A glutamate on a helix of the target, an ABM domain-containing protein from Gammaproteobacteria, stood out at this site, ringed by positive side chains from the starting nanobody. Structures and outcomes here were all computed, and none comes from a binding experiment.

Target: MSNKAVTHIGTLYAKPEHVDNLIQSFEGLKQAAGYISHECFRDLEDSNKLTLVEQWESKRDHENFVNAFSEEVMEQWLGMLSQEGEDSYYEKL

Starting nanobody: QVQLQESGGGLVQAGGSLRLSCAASGSSGFIIRMGWYRQAPGKQRELVAHSRATGSTKYADSVKGRFTISRDNAKNTVYLQMNSLKPEDTAVYYCNARVIDDDGNKYDYWGQGTQVTVSS

Backbone model:
């Protein structure tokens, strides 16, 4: 059972007209309880494909952050995406 | 346009379990959320659970701890594992998918419903 630090890694596929706004939206992570850091990577073959690597004090903190958004704000954010992405939690070795 | 096909409903004894499935097909924009609503006779349709494309989930208070929603992205299919069923869970369960198109318009698509009946 884990209040232990985790790494969250996700792949996001942006609509071309929204990719810059999507990247800017990641600044909101910095305000979250339990946030440690993040890095954002752009795919070299698809400039609208991003990988976001996040460090969190716990998985629960990340889940709380994601679950805190209103449905309206979450749908606005999801509207910047072109397709479903992937994500997972990892422990740092 | 998205077509939703539910399966897995039926008659079950109180305390039992059922697993509902809903498969999405057809061409449309991005399905940002899939989930389950239910409607008992004489009552309004209510949210049971939904799963967003980000993986986050939401549950009605009445089902937390008993029901688990999951999603298979490769199959565009959402599942509802229903454990510890009670007679008050008796309802028609509807699959819902919310889609956002390229212009930002939101559309809700609904399945035809599947009956779940929990006998005491």
């Amino acid at each position: 059972m884990s209040n232990k630090a985790v790494t969250h890694i996700g792949t996001l596929y942006a609509k071309p007209e929204h990719v810059d706004n999507l990247i800017q939206s990641f600044e909101g992570l910095k305000q979250a309880a339990g946030y440690i850091s993040h890095e954002c990577f752009r795919d070299l073959e698809d400039s609208n494909k991003l990988t976001l690597v996040e460090q969190w004090e716990s998985k629960r903190d990340h889940e709380n952050f994601v679950n805190a958004f209103s449905e309206e704000v979450m749908e606005q954010w999801l509207g910047m995406l072109s397709q479903e992405g992937e994500d997972s939690y990892y422990e740092k070795l | 346009q998205v077509q939703l096909q539910e399966s897995g409903g039926g008659l079950v004894q109180a305390g039992g379990s059922l697993r509902l499935s809903c498969a999405a097909s057809g061409s449309s924009g991005f399905i940002i959320r899939m989930g389950w609503y239910r409607q008992a006779p004489g009552k309004q349709r209510e949210l049971v659970a939904h799963s967003r494309a980000t993986g986050s989930t939401k549950y009605a208070d009445s089902v937390k701890g008993r029901f688990t929603i999951s999603r298979d992205n490769a199959k565009n299919t959402v599942y509802l594992q229903m454990n510890s069923l009670k007679p008050e869970d008796t309802a028609v369960y509807y699959c819902n998918a919310r889609v956002i198109d390229d212009d930002g318009n939101k559309y809700d698509y609904w399945g035809q419903g599947t009956q779940v009946t929990v006998s005491s």

Numbering is sequential along each chain, with no antibody scheme. The glutamate was Glu75, paired with the binder's Arg33, Arg98 and Lys106. Beside it lay the target's nonpolar Met74, Trp77 and Leu78. Each variant was built on, and compared with, the best design so far, called the reference.

## Variant 1: position 100

Ile100→Val shortened a CDR3 side chain that rested on the target's Gly79. The edit was predicted to be damaging, and no reliable pose emerged. Glycine has no side chain to reach back, so the extra length of Ile may have mattered in this background.

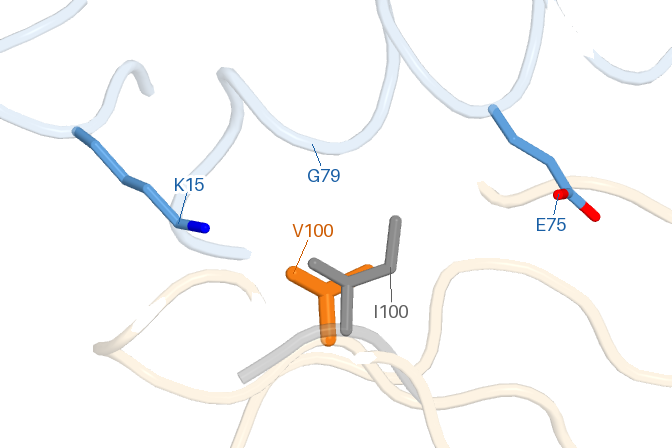
Ile100→Val near target Lys15, Glu75 and Gly79, with the old side chain gray, the new one orange and target residues blue. The close-ups each come from a single predicted structure, whose polar contacts are dashed; a bond that most other predictions lack is treated as absent in the text.

## Variant 2: position 52

Arg52→Leu, in CDR2, replaced the salt-bridge partner of target Glu71. This was predicted to be advantageous and became the reference. Leu packed against the target's Met74, while the binder's framework Arg71 lost its bridge to Glu84. Covering nonpolar surface was probably worth more than an exposed charge pair.

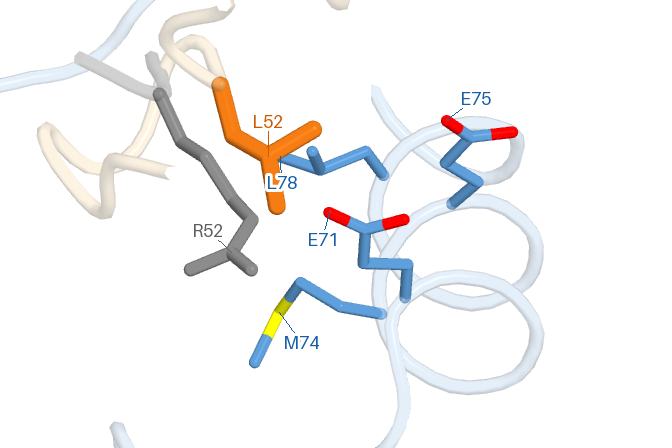
Arg52→Leu with target Glu71, Met74, Glu75 and Leu78.

## Variant 3: positions 99 and 104

Val99→Ile and Gly104→Asp changed CDR3 residues with no lasting hold on the target. The pair was predicted to be advantageous, and both were carried forward. Ile99 still made no steady contact. Asp104 formed a salt bridge with target Lys15 and a hydrogen bond to His18, despite lying near the like-charged Glu17. These contacts suggest a reason, but neither edit was tried alone.

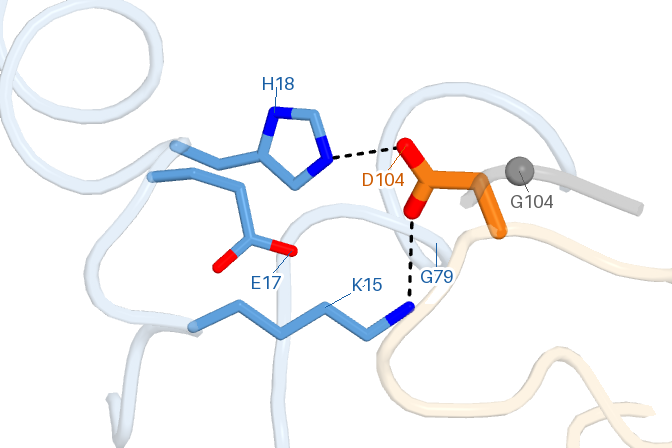
Gly104→Asp with target Lys15, Glu17, His18 and Gly79.

## Variant 4: positions 98 and 104

Arg98→His and Asp104→His replaced the CDR3 residues bridging to target Glu75 and Lys15, respectively. Together they were predicted to be severely damaging, leaving the binder without a credible placement. Histidine is mostly neutral and probably sustained neither bridge, though the blame cannot be divided.

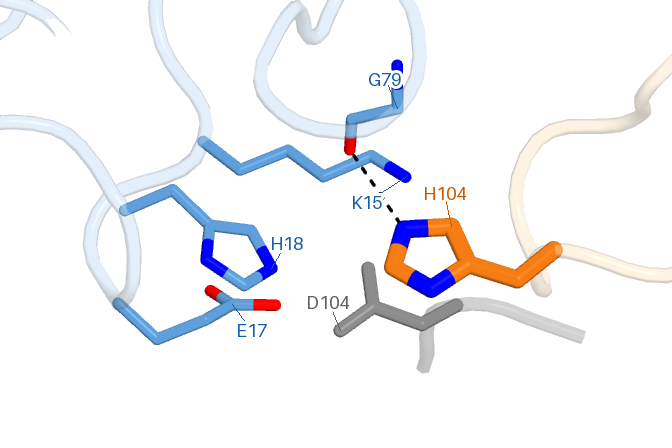
Asp104→His with target Lys15, Glu17, His18 and Gly79.

## Variant 5: position 30

Phe30→Leu removed a CDR1 ring lying against target Leu78, Leu81, Gln83 and Glu84. It was predicted to be tolerated, with no real gain, so Phe stayed. Leu kept these contacts except Leu78, suggesting that a smaller hydrophobic group could do much the same job.

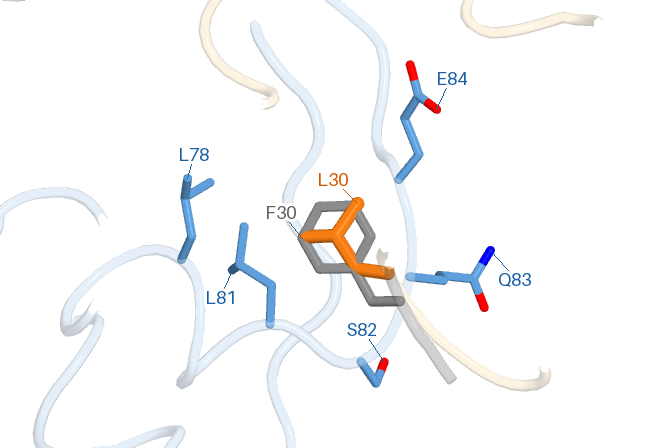
Phe30→Leu with target Leu78, Leu81, Ser82, Gln83 and Glu84.

## Variant 6: positions 33 and 104

Arg33→Lys altered a CDR1 partner of target Glu75, and Asp104→Trp replaced the acid facing Lys15 and His18. The prediction was that both together were tolerated, and the reference stood. Lys kept the Glu75 bridge, while Trp lay against the target's His18, Gln76, Gly79 and Met80. Broad packing may have made up for the lost polar bonds.

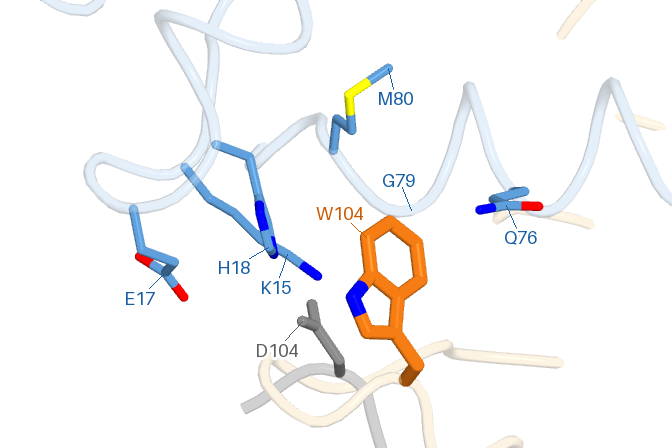
Asp104→Trp with target Lys15, Glu17, His18, Gln76, Gly79 and Met80.

## Variant 7: position 30

Phe30→Tyr added a hydroxyl to the ring beside target Leu78, Leu81, Gln83 and Glu84. The edit was predicted to be neutral and was not adopted. Tyr preserved the packing and hydrogen-bonded to Glu84, a bond that perhaps only repaid the cost of displacing water.

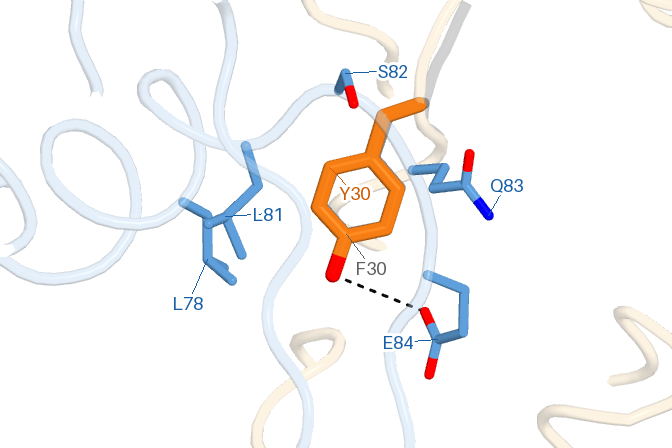
Phe30→Tyr with target Leu78, Leu81, Ser82, Gln83 and Glu84.

## Variant 8: position 33

Arg33→Tyr put an uncharged ring in place of a salt bridge to target Glu75. The predicted effect was highly damaging. Tyr touched Glu75 without balancing its charge, and the binder's Ala53 lost contact with Leu78. Since Lys had been accepted alongside Trp104, positive charge was probably what this position needed.

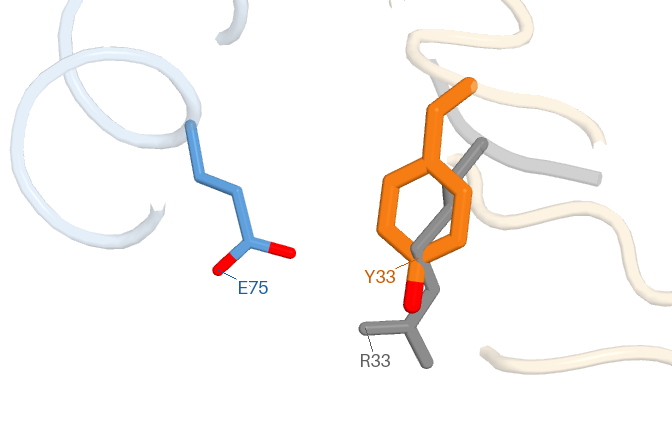
Arg33→Tyr with target Glu75.

## Variant 9: positions 33 and 53

Arg33→Tyr again replaced the Glu75 partner, now with Ala53→Lys at a CDR2 residue touching target Leu78. This too was predicted to be highly damaging, and it yielded no dependable pose. A positive charge at 53 did not rescue Tyr33, and its own effect remained unknown.

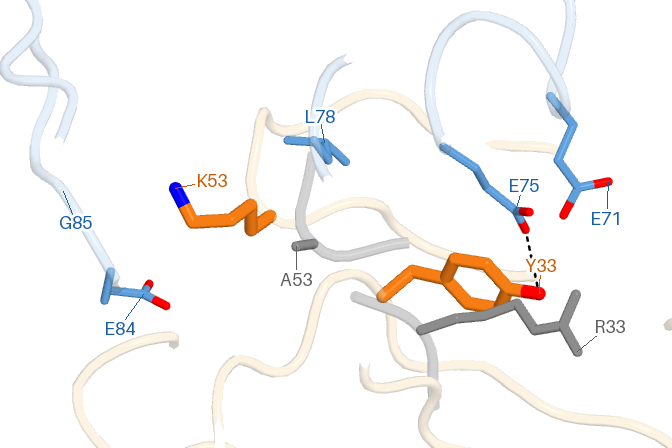
Arg33→Tyr and Ala53→Lys with target Glu71, Glu75, Leu78, Glu84 and Gly85.

## Variant 10: positions 52 and 100

Leu52→Tyr enlarged the residue on target Met74, and Ile100→Val trimmed the one on Gly79. Predicted to be advantageous, the combination became the reference. Tyr hydrogen-bonded to Glu71 and Glu75 and packed against them, Met74 and Leu78, whereas Val only grazed Lys15 and Gly79. The binder's Thr57 and Lys58 also gained hydrogen bonds to Asn67. A ring with a polar tip plausibly suited this mix of greasy and acidic surface, although the edits were not separated in this background.

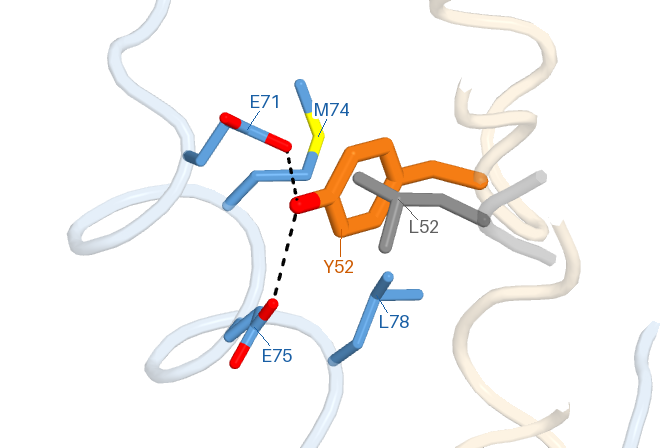
Leu52→Tyr with target Glu71, Met74, Glu75 and Leu78.

## Variant 11: position 52

Tyr52→Ala removed the ring spanning target Glu71, Met74, Glu75 and Leu78. The edit was predicted to be very damaging. Ala reached only Met74, and the binder's Lys58 traded its hydrogen bonds to the target backbone for a bridge to Glu71. A methyl group was apparently too small to cover the patch.

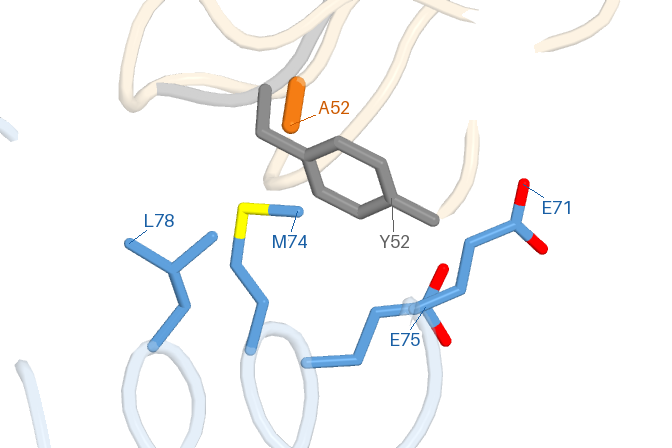
Tyr52→Ala with target Glu71, Met74, Glu75 and Leu78.

## Variant 12: position 57

Thr57→Ser took a methyl from a CDR2 residue whose backbone bonded to target Asn67. It was predicted to be damaging. Ser hardly met Asn67, and the binder's Arg33 switched from Glu75 to Glu71. Because the lost bond belonged to the backbone, the branched Thr may have helped by holding CDR2 in shape.

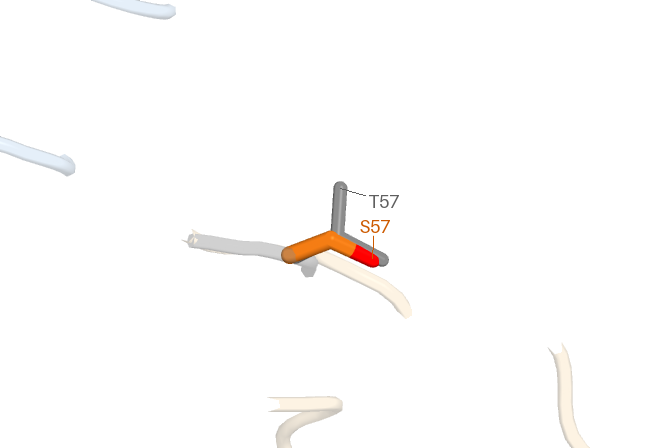
Thr57→Ser, with the old binder laid onto the new pose and no target residue close enough to draw.

## Variant 13: position 32

Ile32→Phe enlarged a CDR1 side chain set against target Glu75 and Leu78. A strongly damaging effect was predicted, with no trustworthy pose. The ring was probably too bulky for the space against the helix.

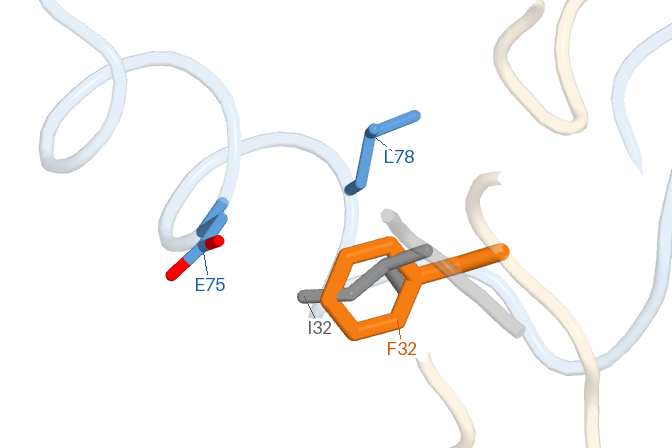
Ile32→Phe with target Glu75 and Leu78.

## Variant 14: positions 32 and 53

Ile32→Val and Ala53→Leu changed residues that both touched target Leu78, with Ile32 also meeting Glu75. The pair was predicted to be strongly damaging. Val kept only Leu78, Leu53 lay against Glu84 instead, and the binder's Phe30 and Asn73 lost Leu78 and Glu84, respectively. Either edit could have upset the fit around Leu78.

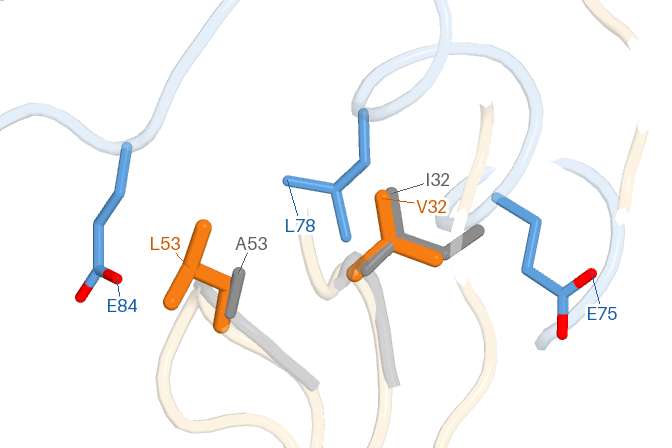
Ile32→Val and Ala53→Leu with target Glu75, Leu78 and Glu84.

## Variant 15: positions 56 and 99

Ser56→Asn changed a CDR2 residue that touched target Val66 and Met74 and hydrogen-bonded to Asn67, while Ile99→Phe changed one with no steady contact. The result was predicted to be damaging. Asn bonded to the Val66 backbone but left Met74 and Asn67, and the binder's Thr57 also lost its Asn67 bond. Asn may have crowded this corner, though Phe99, still without a steady contact, could have acted indirectly.

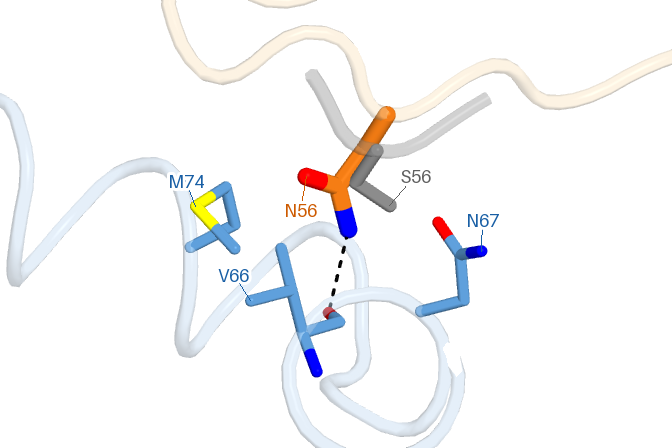
Ser56→Asn with target Val66, Asn67 and Met74.

## Variant 16: position 30

Phe30→Arg placed a charge where the ring met target Leu78, Leu81, Gln83 and Glu84. It was predicted to be severely damaging, and no convincing pose was found. With Leu and Tyr both accepted earlier, the position seemed to need hydrophobic packing, even with Glu84 nearby.

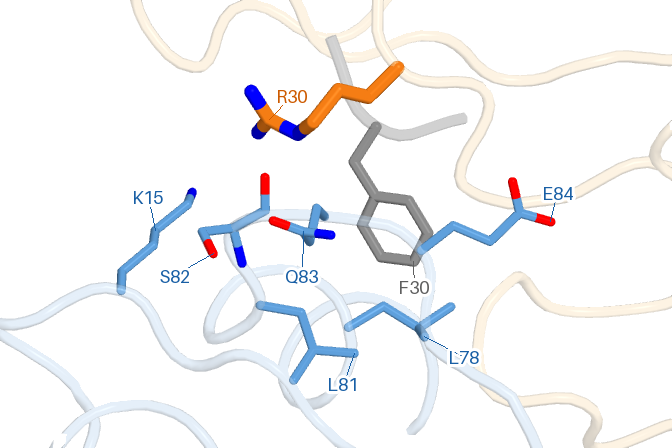
Phe30→Arg with target Lys15, Leu78, Leu81, Ser82, Gln83 and Glu84.

## Variant 17: position 52

Tyr52→Asp swapped the ring bonded to target Glu71 and Glu75 for a short acid. The prediction was again severely damaging, without a reliable pose. Asp would probably repel both glutamates and leave Met74 and Leu78 poorly covered.

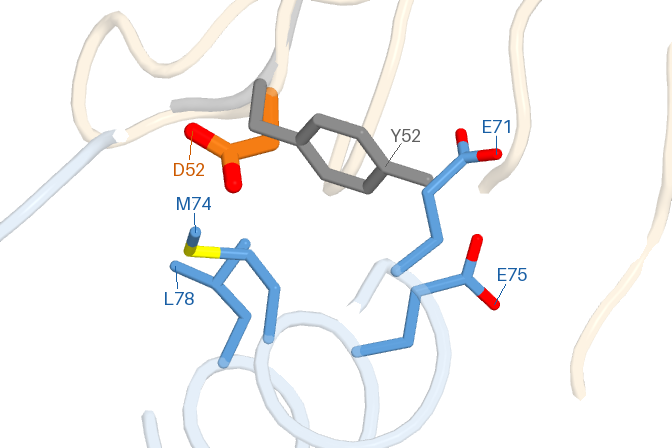
Tyr52→Asp, with the variant laid onto the earlier design's pose, beside target Glu71, Met74, Glu75 and Leu78.

## Variant 18: position 56

Ser56→Ala removed the hydroxyl from the residue bonded to target Asn67 and touching Val66 and Met74. This edit was predicted to be advantageous and was kept. Ala packed against Val66, Asn67 and Met74, suggesting that a small nonpolar group suited this corner better than a hydrogen-bonding one.

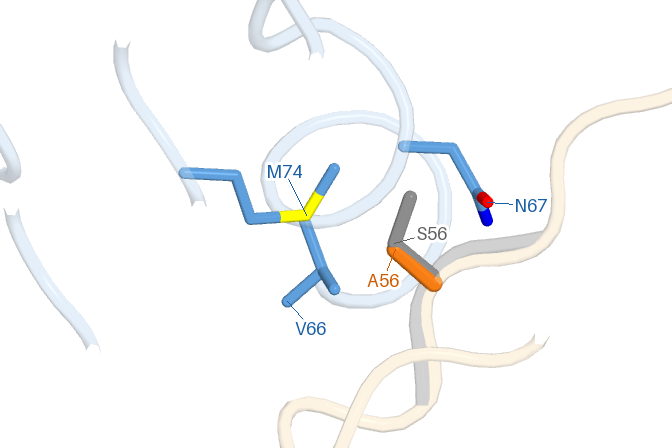
Ser56→Ala with target Val66, Asn67 and Met74.

## The resulting design

The best design overall carried Arg52→Tyr, Ser56→Ala, Val99→Ile, Ile100→Val and Gly104→Asp. It was predicted to be far better than the start, with a confidently modelled interface.

Final nanobody: QVQLQESGGGLVQAGGSLRLSCAASGSSGFIIRMGWYRQAPGKQRELVAHSYATGATKYADSVKGRFTISRDNAKNTVYLQMNSLKPEDTAVYYCNARIVDDDDNKYDYWGQGTQVTVSS

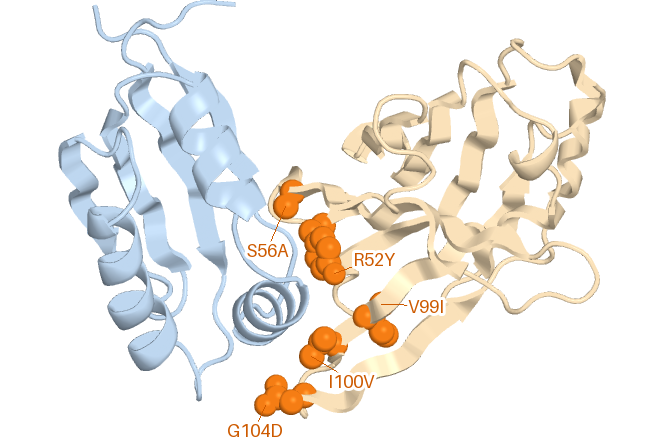
The final complex, with the target pale blue, the binder pale orange and side chains that differ from the start as orange spheres.

The predictions favored a binder that met the target's Glu75 with positive charge while covering Met74 and Leu78. On the binder, that meant Arg or possibly Lys at 33, probably Arg at 98, and Tyr at 52 to serve both acidic and nonpolar neighbors. They also favored hydrophobic bulk at 30 (Phe, Leu or Tyr), Ile32 and Ala53 around Leu78, a small nonpolar Ala56, and Thr57 beside Asn67. Position 104 appeared more flexible, taking Asp for polar bonds or, alongside Lys33, Trp for packing.

The predictions argued against Arg at 30, a ring at 32, loss of charge at 33, a tiny or acidic residue at 52, and Ser at 57. Val at 100 was disfavored alone and was carried forward only together with Tyr52.